# Reviewing a nanobody against an XRE-family antidote protein

The site on this bacterial plasmid maintenance system antidote protein, a member of the XRE family, mixes nonpolar side chains with acidic ones across helices and loops. A binder must cover that surface while paying for any water it strips from the charged groups.

Target sequence: MLMHTPPHPAEVIREDILPELGLSVTEAAKQLGVSRVTLSRLLNGKAGISADMAIRLHKWLGDDSPSPESWLHQQADYDLWQAMQKNIPEVTPAYTASPA

Starting nanobody (VHH): EVQLVESGGGLVQPGGSLRLSCAASGRSYLIPDMAWYRQAPGKGRELVAGIKANGDTNYADSVKGRFTISRDNAKNTLYLQMNSLRPEDTAVYYCVAKRLRLLAGPYIYVERTEYWGQGTLVTVSS

The predicted pose of the binder on its target:
């Protein structure tokens, strides 16, 4: 069984989209209507894709690009995998009954 | 799908000029890079000139200073201005567009596709 790390959803933006378009982070941030710092944090994996950013990405890349839901789904998968690599907090089960 | 239609080819004397056009149509999300290729009779296809999304251009050494690539994004049209034409410029000229598309699979991934026009013949002879 092969385990693999889900890619951060912004990786395709950093690795493929910006080089293909020949855009700097500053130029792309301007087109997206966000600060350069906001975009830089996303591209470096220091922030996740918010719902607001998912909408902006879809508008930026066009109607046939992935939906905002697709971006958010991948972000959720990434976040869950990252959390599962950490020590899981102690949790007390809520149920109080055992099967007979 | 992207459809590319070249025009402007023809017969011209050495030292003459032609302007090739390539009209792009169809569904297009990103066509950041476009180029002109040519194929002389009995030879392979070779790059003539390219233009990137940011406007950067590159040229084959054999055409530098004589040919100019440009693009009109409002008209979805790529141009090649060919000056000081020589018999060795005789070829079928092809417009090429590279399309980058993001698709949703298990994860978002990139699809890269090249689209080629049918070509337009340029003949340079006295």
């Amino acid at each position: 069984m092969l385990m693999h790390t889900p890619p951060h959803p912004a990786e395709v933006i950093r690795e493929d989209i910006l080089p293909e378009l020949g855009l700097s982070v500053t130029e792309a941030a301007k087109q997206l209507g966000v600060s350069r710092v906001t975009l830089s944090r996303l591209l470096n994996g220091k922030a996740g894709i918010s719902a607001d950013m998912a909408i902006r990405l879809h508008k930026w890349l066009g109607d046939d690009s992935p939906s905002p839901e697709s971006w958010l789904h991948q972000q959720a998968d990434y976040d869950l995998w990252q959390a599962m690599q950490k020590n899981i907090p102690e949790v007390t089960p809520a149920y109080t009954a055992s099967p007979a | 799908e992207v459809q590319l239609v070249e025009s402007g080819g023809g017969l011209v004397q050495p030292g003459g000029s032609l302007r090739l056009s390539c009209a792009a149509s169809g569904r297009s999300y990103l066509i950041p890079d476009m180029a002109w290729y040519r194929q002389a009779p009995g030879k392979g296809r070779e790059l003539v000139a390219g233009i990137k999304a940011n406007g950067d251009t590159n040229y084959a050494d054999s055409v530098k200073g004589r040919f100019t690539i440009s693009r009109d994004n409002a008209k979805n049209t790529l141009y090649l201005q060919m000056n000081s034409l020589r018999p060795e410029d005789t070829a079928v000229y092809y417009c090429v567009a590279k399309r980058l598309r993001l698709l949703a699979g298990p994860y978002i991934y990139v699809e890269r596709t090249e689209y080629w026009g049918q070509g337009t013949l340029v003949t340079v002879s006295s």

All structures and binding outcomes here were computed, and none was measured in an assay. Residues are numbered sequentially along each chain, without an antibody numbering scheme.

## Round 1: L102Q

Binder Leu102, in CDR3, lay against target Val12, Ile17, Pro66 and Trp71. Versus the starting design, the L102Q variant was predicted to be the weaker binder. It could not be placed reliably, and the likely cost was a polar amide in a nonpolar patch.

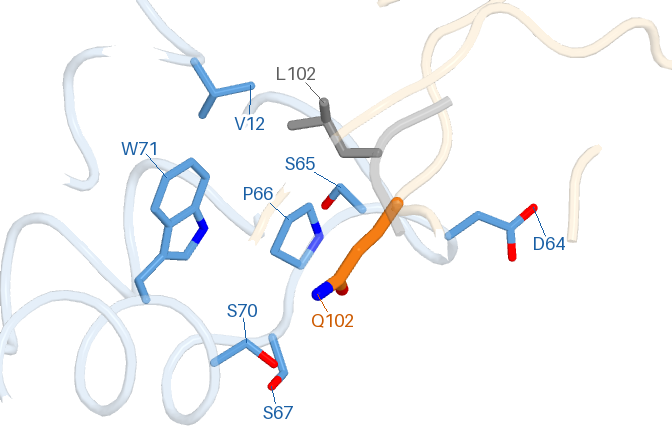
L102Q near target Val12, Pro66 and Trp71, with the old side chain gray, the new one orange and target residues blue. The close-ups each come from a single predicted structure, whose polar contacts are dashed; only those that persist from model to model count as bonds in the text.

## Round 2: Y29P

Binder Tyr29, in CDR1, touched target Asp64 and hydrogen-bonded to it. With Y29P in place, the modelled binder appeared to match the running best, and tyrosine was kept. Proline still touched Asp64 without the hydrogen bond, suggesting that the bond added little.

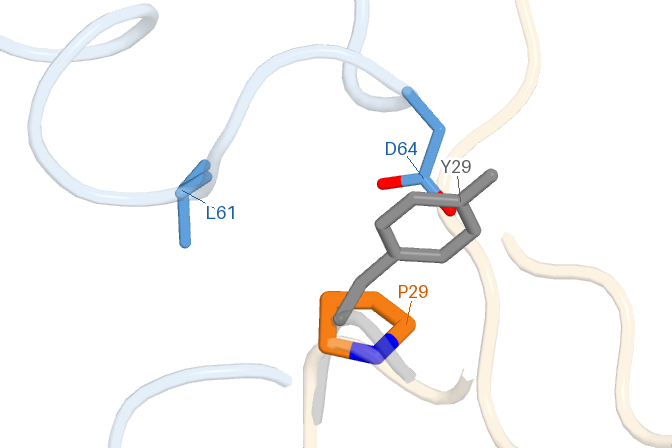
Y29P beside target Leu61 and Asp64.

## Round 3: N54H/L102W/Y107L

Binder Asn54, in CDR2, grazed target Gly22, while Leu102 occupied the nonpolar patch. Tyr107, in CDR3, rested on target Pro6, Pro7, Gln74 and Asp77. Predicted binding went down with N54H/L102W/Y107L, and no dependable pose emerged. Tryptophan may have crowded the patch, or leucine may have replaced the flat ring poorly.

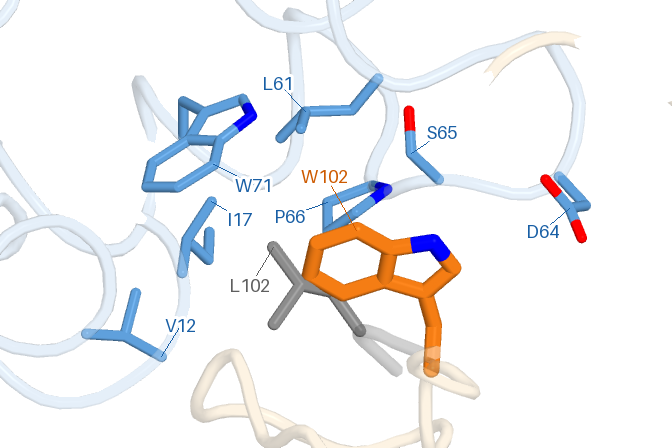
L102W among target Val12, Ile17, Leu61, Pro66 and Trp71.

## Round 4: Y29P/L103I/Y107G

This round replaced binder Tyr29 and Tyr107 along with CDR3's Leu103, which only brushed target Pro66. After Y29P/L103I/Y107G, the complex was expected to form less readily, and its geometry was uncertain. Since Y29P alone had been neutral, suspicion fell on CDR3, where glycine removed a ring and may have loosened the loop.

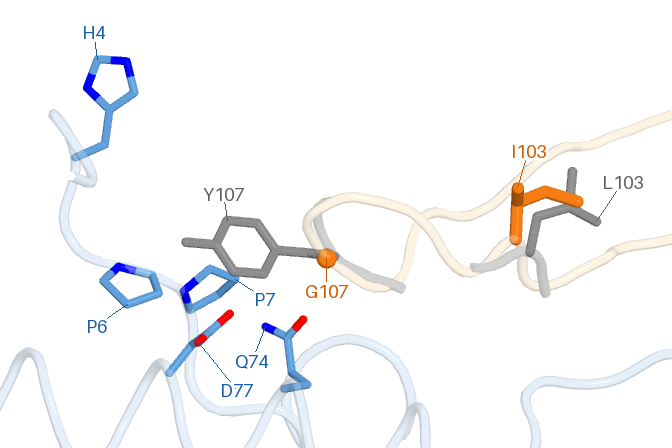
Y107G and L103I with target Pro6, Pro7, Gln74 and Asp77.

## Round 5: L102V

Binder Leu102, on the patch around target Ile17, was shortened to valine. Versus the running best, the L102V variant was predicted to be an equally good binder, and it was not adopted. Valine met target Ile17, Leu61 and Pro66, while binder Ala104 also reached Pro66. The patch apparently accepted a smaller side chain that stayed nonpolar.

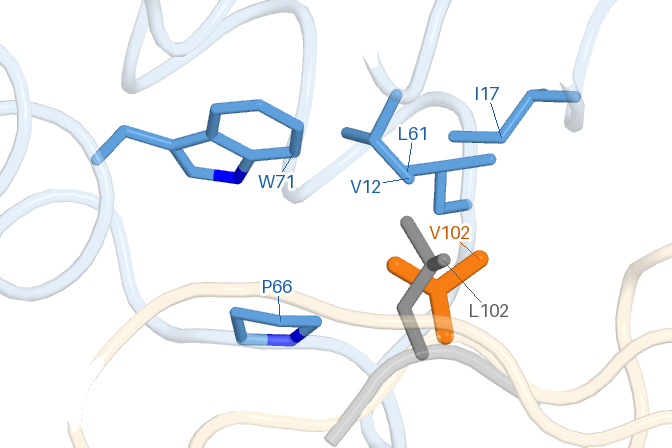
L102V among target Val12, Ile17, Leu61, Pro66 and Trp71.

## Round 6: Y29S/A104S/Y107G

The same two binder tyrosines changed together with CDR3's Ala104, which lightly touched target Ser70. With Y29S/A104S/Y107G in place, the binder was predicted to underperform the running best. It had no trustworthy pose. Losing the ring against the target's prolines was again plausible, although the serines could have contributed.

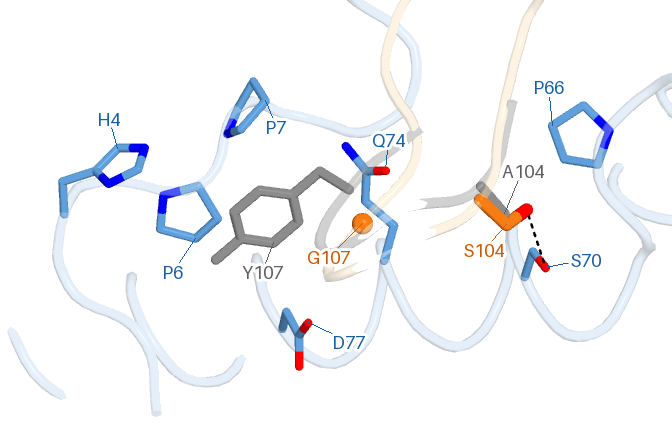
Y107G and A104S with target Pro6, Pro7, Ser70 and Gln74.

## Round 7: R101L

Binder Arg101, in CDR3, made only glancing contact with target Asp64. Computed binding stayed put with R101L, so arginine remained. Leucine found no lasting contact, which suggested that this side chain contributed little in the starting design.

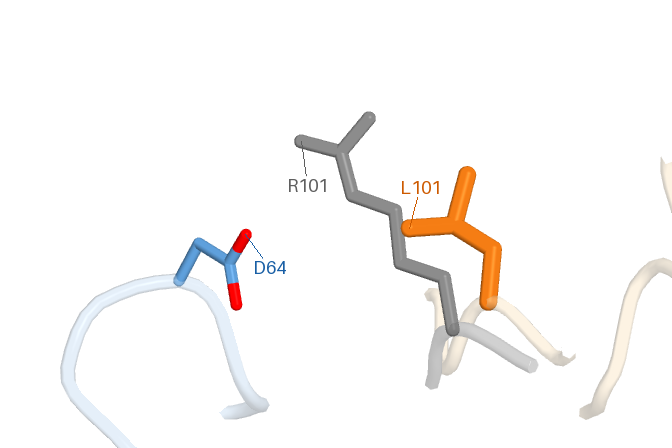
R101L near target Asp64.

## Round 8: D33S

Binder Asp33, in CDR1, held its negative charge close to that of target Glu20. With D33S, the complex was predicted to form more readily, and this variant became the running best. Serine scarcely touched Glu20, so the gain probably came from relieving repulsion.

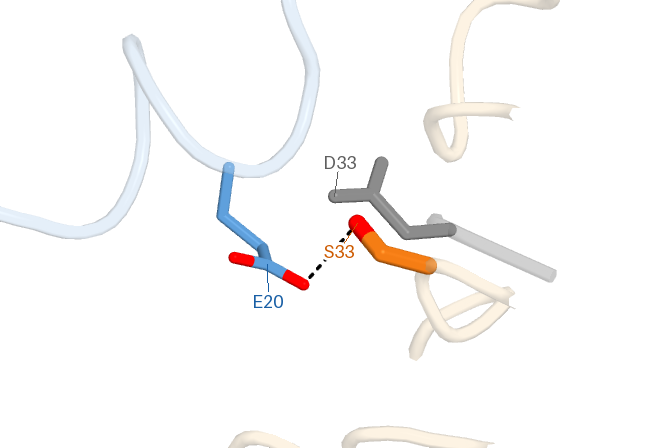
D33S beside target Glu20.

## Round 9: Y29W/L102A/Y107S

In the new running best, binder Tyr29 touched target Leu61, and Leu102 met target Ile17, Pro66 and Trp71. Binder Tyr107 lay against target His4, Pro6, Pro7 and Gln74 and hydrogen-bonded to the His4 backbone. Versus that design, the Y29W/L102A/Y107S variant was predicted to be a far weaker binder. Its placement was unresolved, but shrinking two CDR3 side chains probably removed much of their packing.

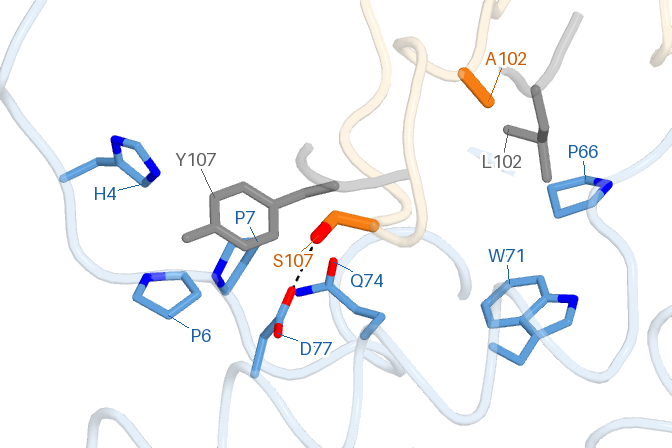
Y107S and L102A with target His4, Pro6, Pro7, Pro66 and Trp71.

## Round 10: S33R/R101P/Y107G

Binder Ser33 grazed target Glu20, binder Arg101 now formed a salt bridge with target Asp64, and Tyr107 covered the target's N-terminal prolines. With S33R/R101P/Y107G in place, the modelled binder fell far short of the running best and lacked a reliable pose. The lost ring, the lost salt bridge and proline's backbone constraint could all have mattered, leaving the effect of Arg33 unknown.

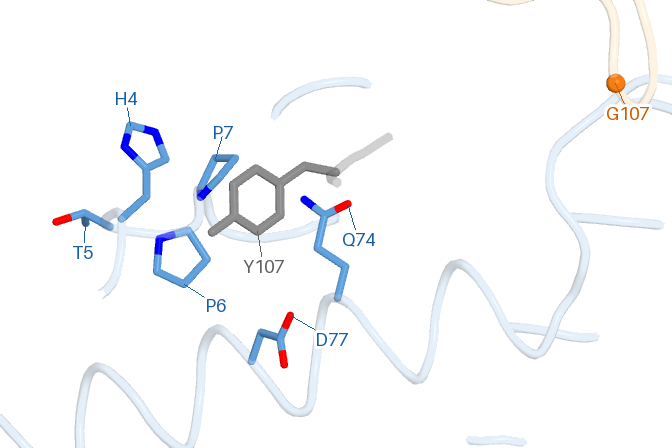
Y107G near target His4, Pro6, Pro7 and Gln74, with the variant laid onto the earlier design's pose.

## Round 11: Y29F

Binder Tyr29, resting on target Leu61, lost its hydroxyl. Predicted binding held level with Y29F, and the change was not carried forward. Phenylalanine made no persistent contact, again suggesting a tolerant position.

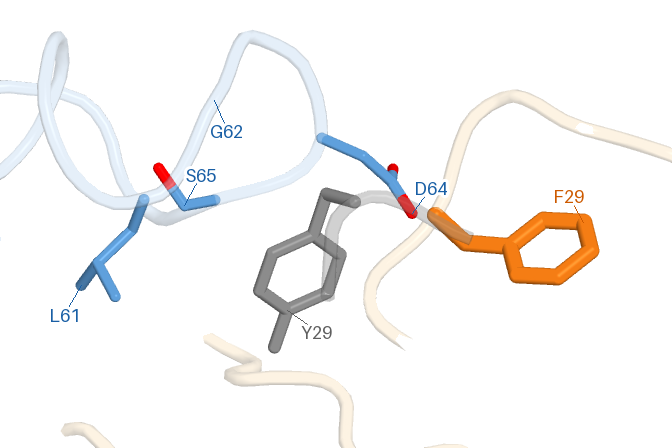
Y29F near target Leu61, Gly62 and Asp64.

## Round 12: S28T

Binder Ser28, in CDR1, had no stable contact with the target. After S28T, the complex was expected to form more readily, and the change joined D33S in the running best. Threonine made no stable contact either, but neighboring Arg27 gained salt bridges to target Asp63 and Asp64. The branched side chain may have favored a loop shape that presented the arginine to these acids.

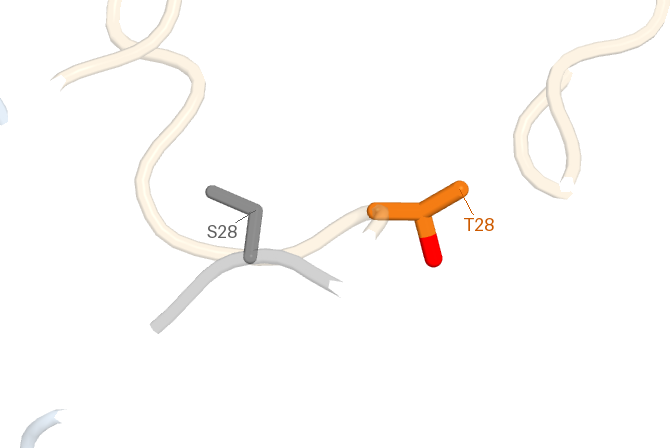
S28T, with the old binder laid onto the new pose and no target residue close enough to draw.

## Round 13: V110L

Binder Val110, in CDR3, sat against target Val12 and Asp16. Versus the running best, the V110L variant was computed to be the weaker binder. Leucine kept only Asp16. Binder Tyr29 and Leu30 gained packing, but Arg27 lost its bridge to target Asp63, and Ala53 lost its packing against target Leu21. The longer side chain may have shifted the whole binder.

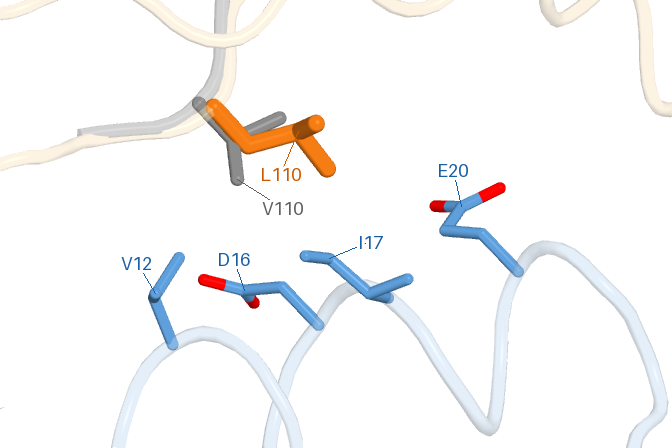
V110L beside target Val12, Asp16, Ile17 and Glu20.

## Round 14: A53G

Binder Ala53, in CDR2, leaned on target Leu21. With A53G in place, the binder was predicted to underperform the running best. Glycine hardly reached Leu21, and a new contact between binder Asn54 and target Gly22 apparently did not repay the lost methyl group in this setting.

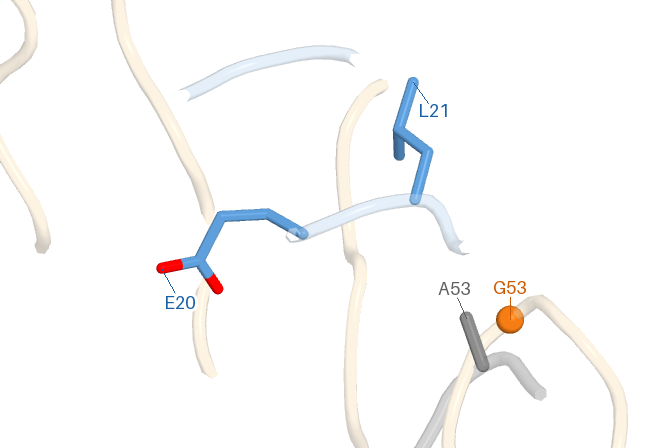
A53G near target Glu20 and Leu21.

## Round 15: P32S/A53G/L102I

Binder Pro32, in CDR1, touched target Glu20 and Leu21, sharing the latter with binder Ala53. Binder Leu102 met target Ile17, Leu61, Pro66 and Trp71. Predicted binding went up with P32S/A53G/L102I, and all three changes entered the running best.

Ser32 kept the Glu20 contact, Gly53 only skimmed the target, and Ile102 held Ile17, Leu61 and Pro66. Binder Leu30 and Leu100 both gained packing against target Leu21. That repacking may have offset A53G, which had been unfavorable alone, but no single change could be credited.

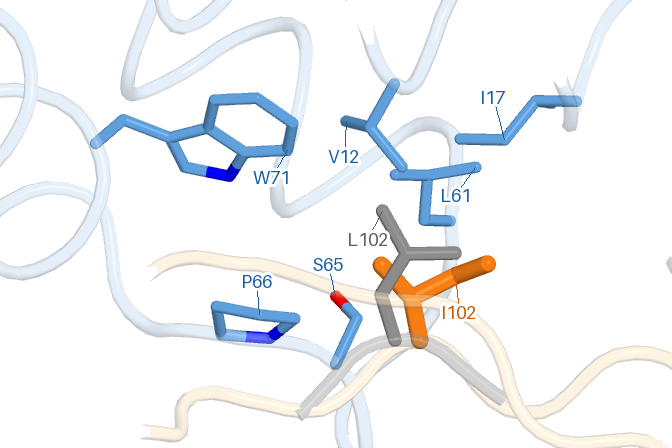
L102I among target Ile17, Leu61, Pro66 and Trp71.

## Round 16: S32T

Binder Ser32 lay against target Glu20. With S32T, the complex was predicted to form less readily, so serine stayed. Threonine still touched Glu20, and binder Arg112 gained packing there, but binder Leu30 and Leu100 lost theirs with target Leu21. The extra methyl group may have prevented that close fit.

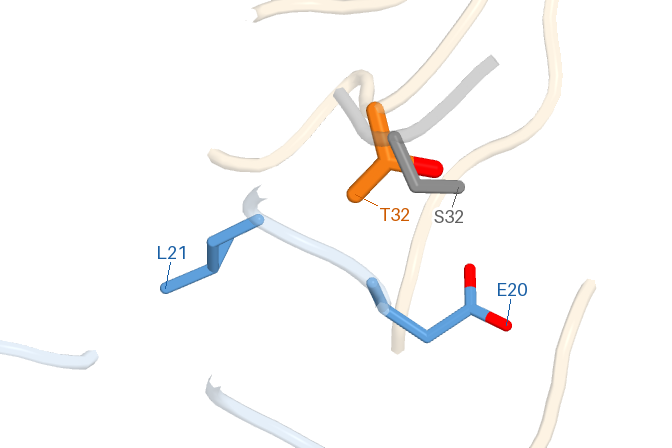
S32T beside target Glu20 and Leu21.

## Round 17: R27E

Binder Arg27, in CDR1, formed salt bridges with target Asp63 and Asp64. Versus the running best, the R27E variant was predicted to be the weaker binder. Glutamate held no consistent contact. Binder Tyr29 traded its hydrogen bond to target Asp64 for one to the Trp60 backbone, and binder Asn54 bonded to the backbone of target Gly22. These bonds apparently could not make up for reversing the charge beside an acidic loop.

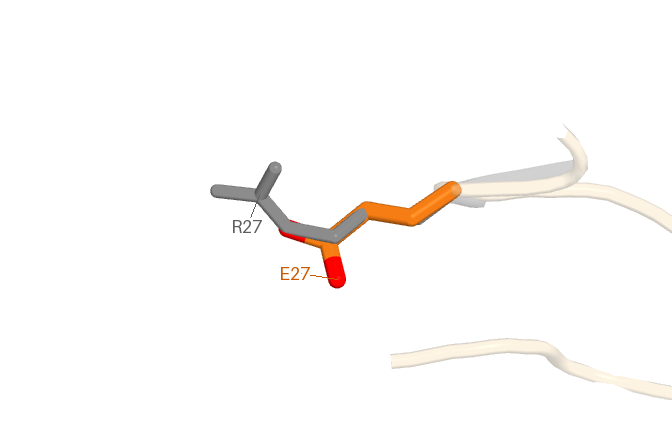
R27E, with the old binder laid onto the new pose and no target residue near enough to show.

## The best design

The best design came from round 15 and carried S28T/P32S/D33S/A53G/L102I. It was predicted to bind far better than the start, with moderate confidence in the modelled interface.

Final sequence: EVQLVESGGGLVQPGGSLRLSCAASGRTYLISSMAWYRQAPGKGRELVAGIKGNGDTNYADSVKGRFTISRDNAKNTLYLQMNSLRPEDTAVYYCVAKRLRILAGPYIYVERTEYWGQGTLVTVSS

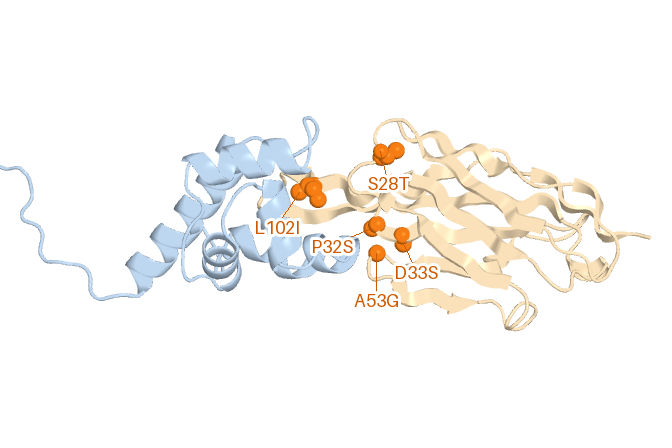
The final complex, with the target pale blue, the binder pale orange and side chains that differ from the start as orange spheres.

## What this target wants from a binder

The predictions favored a nonpolar CDR3 core. Binder position 102 suited a branched aliphatic side chain against target Ile17, Leu61 and Pro66. Binder Tyr107 covered target Pro6, Pro7 and Gln74, and every variant lacking it fared worse, although it was never changed alone. Binder Ile108, never varied, lay on target Pro66, Ser70 and Trp71, while position 110 did better with valine than leucine.

Around that core, the models favored positive charges facing the target's acids: binder Arg27 with Asp63 and Asp64, Arg99 with Asp64, and Arg112 with Asp16 and Glu20. Of these arginines, only Arg27 was tested. Binder Thr28 seemed to help indirectly, and Ser32 appeared to leave room for Leu30 and Leu100 to cover target Leu21. Position 29 tolerated proline or phenylalanine.

The predictions argued against acids at binder positions 27 and 33, glutamine at 102, threonine at 32, and glycine at 53 as a lone change.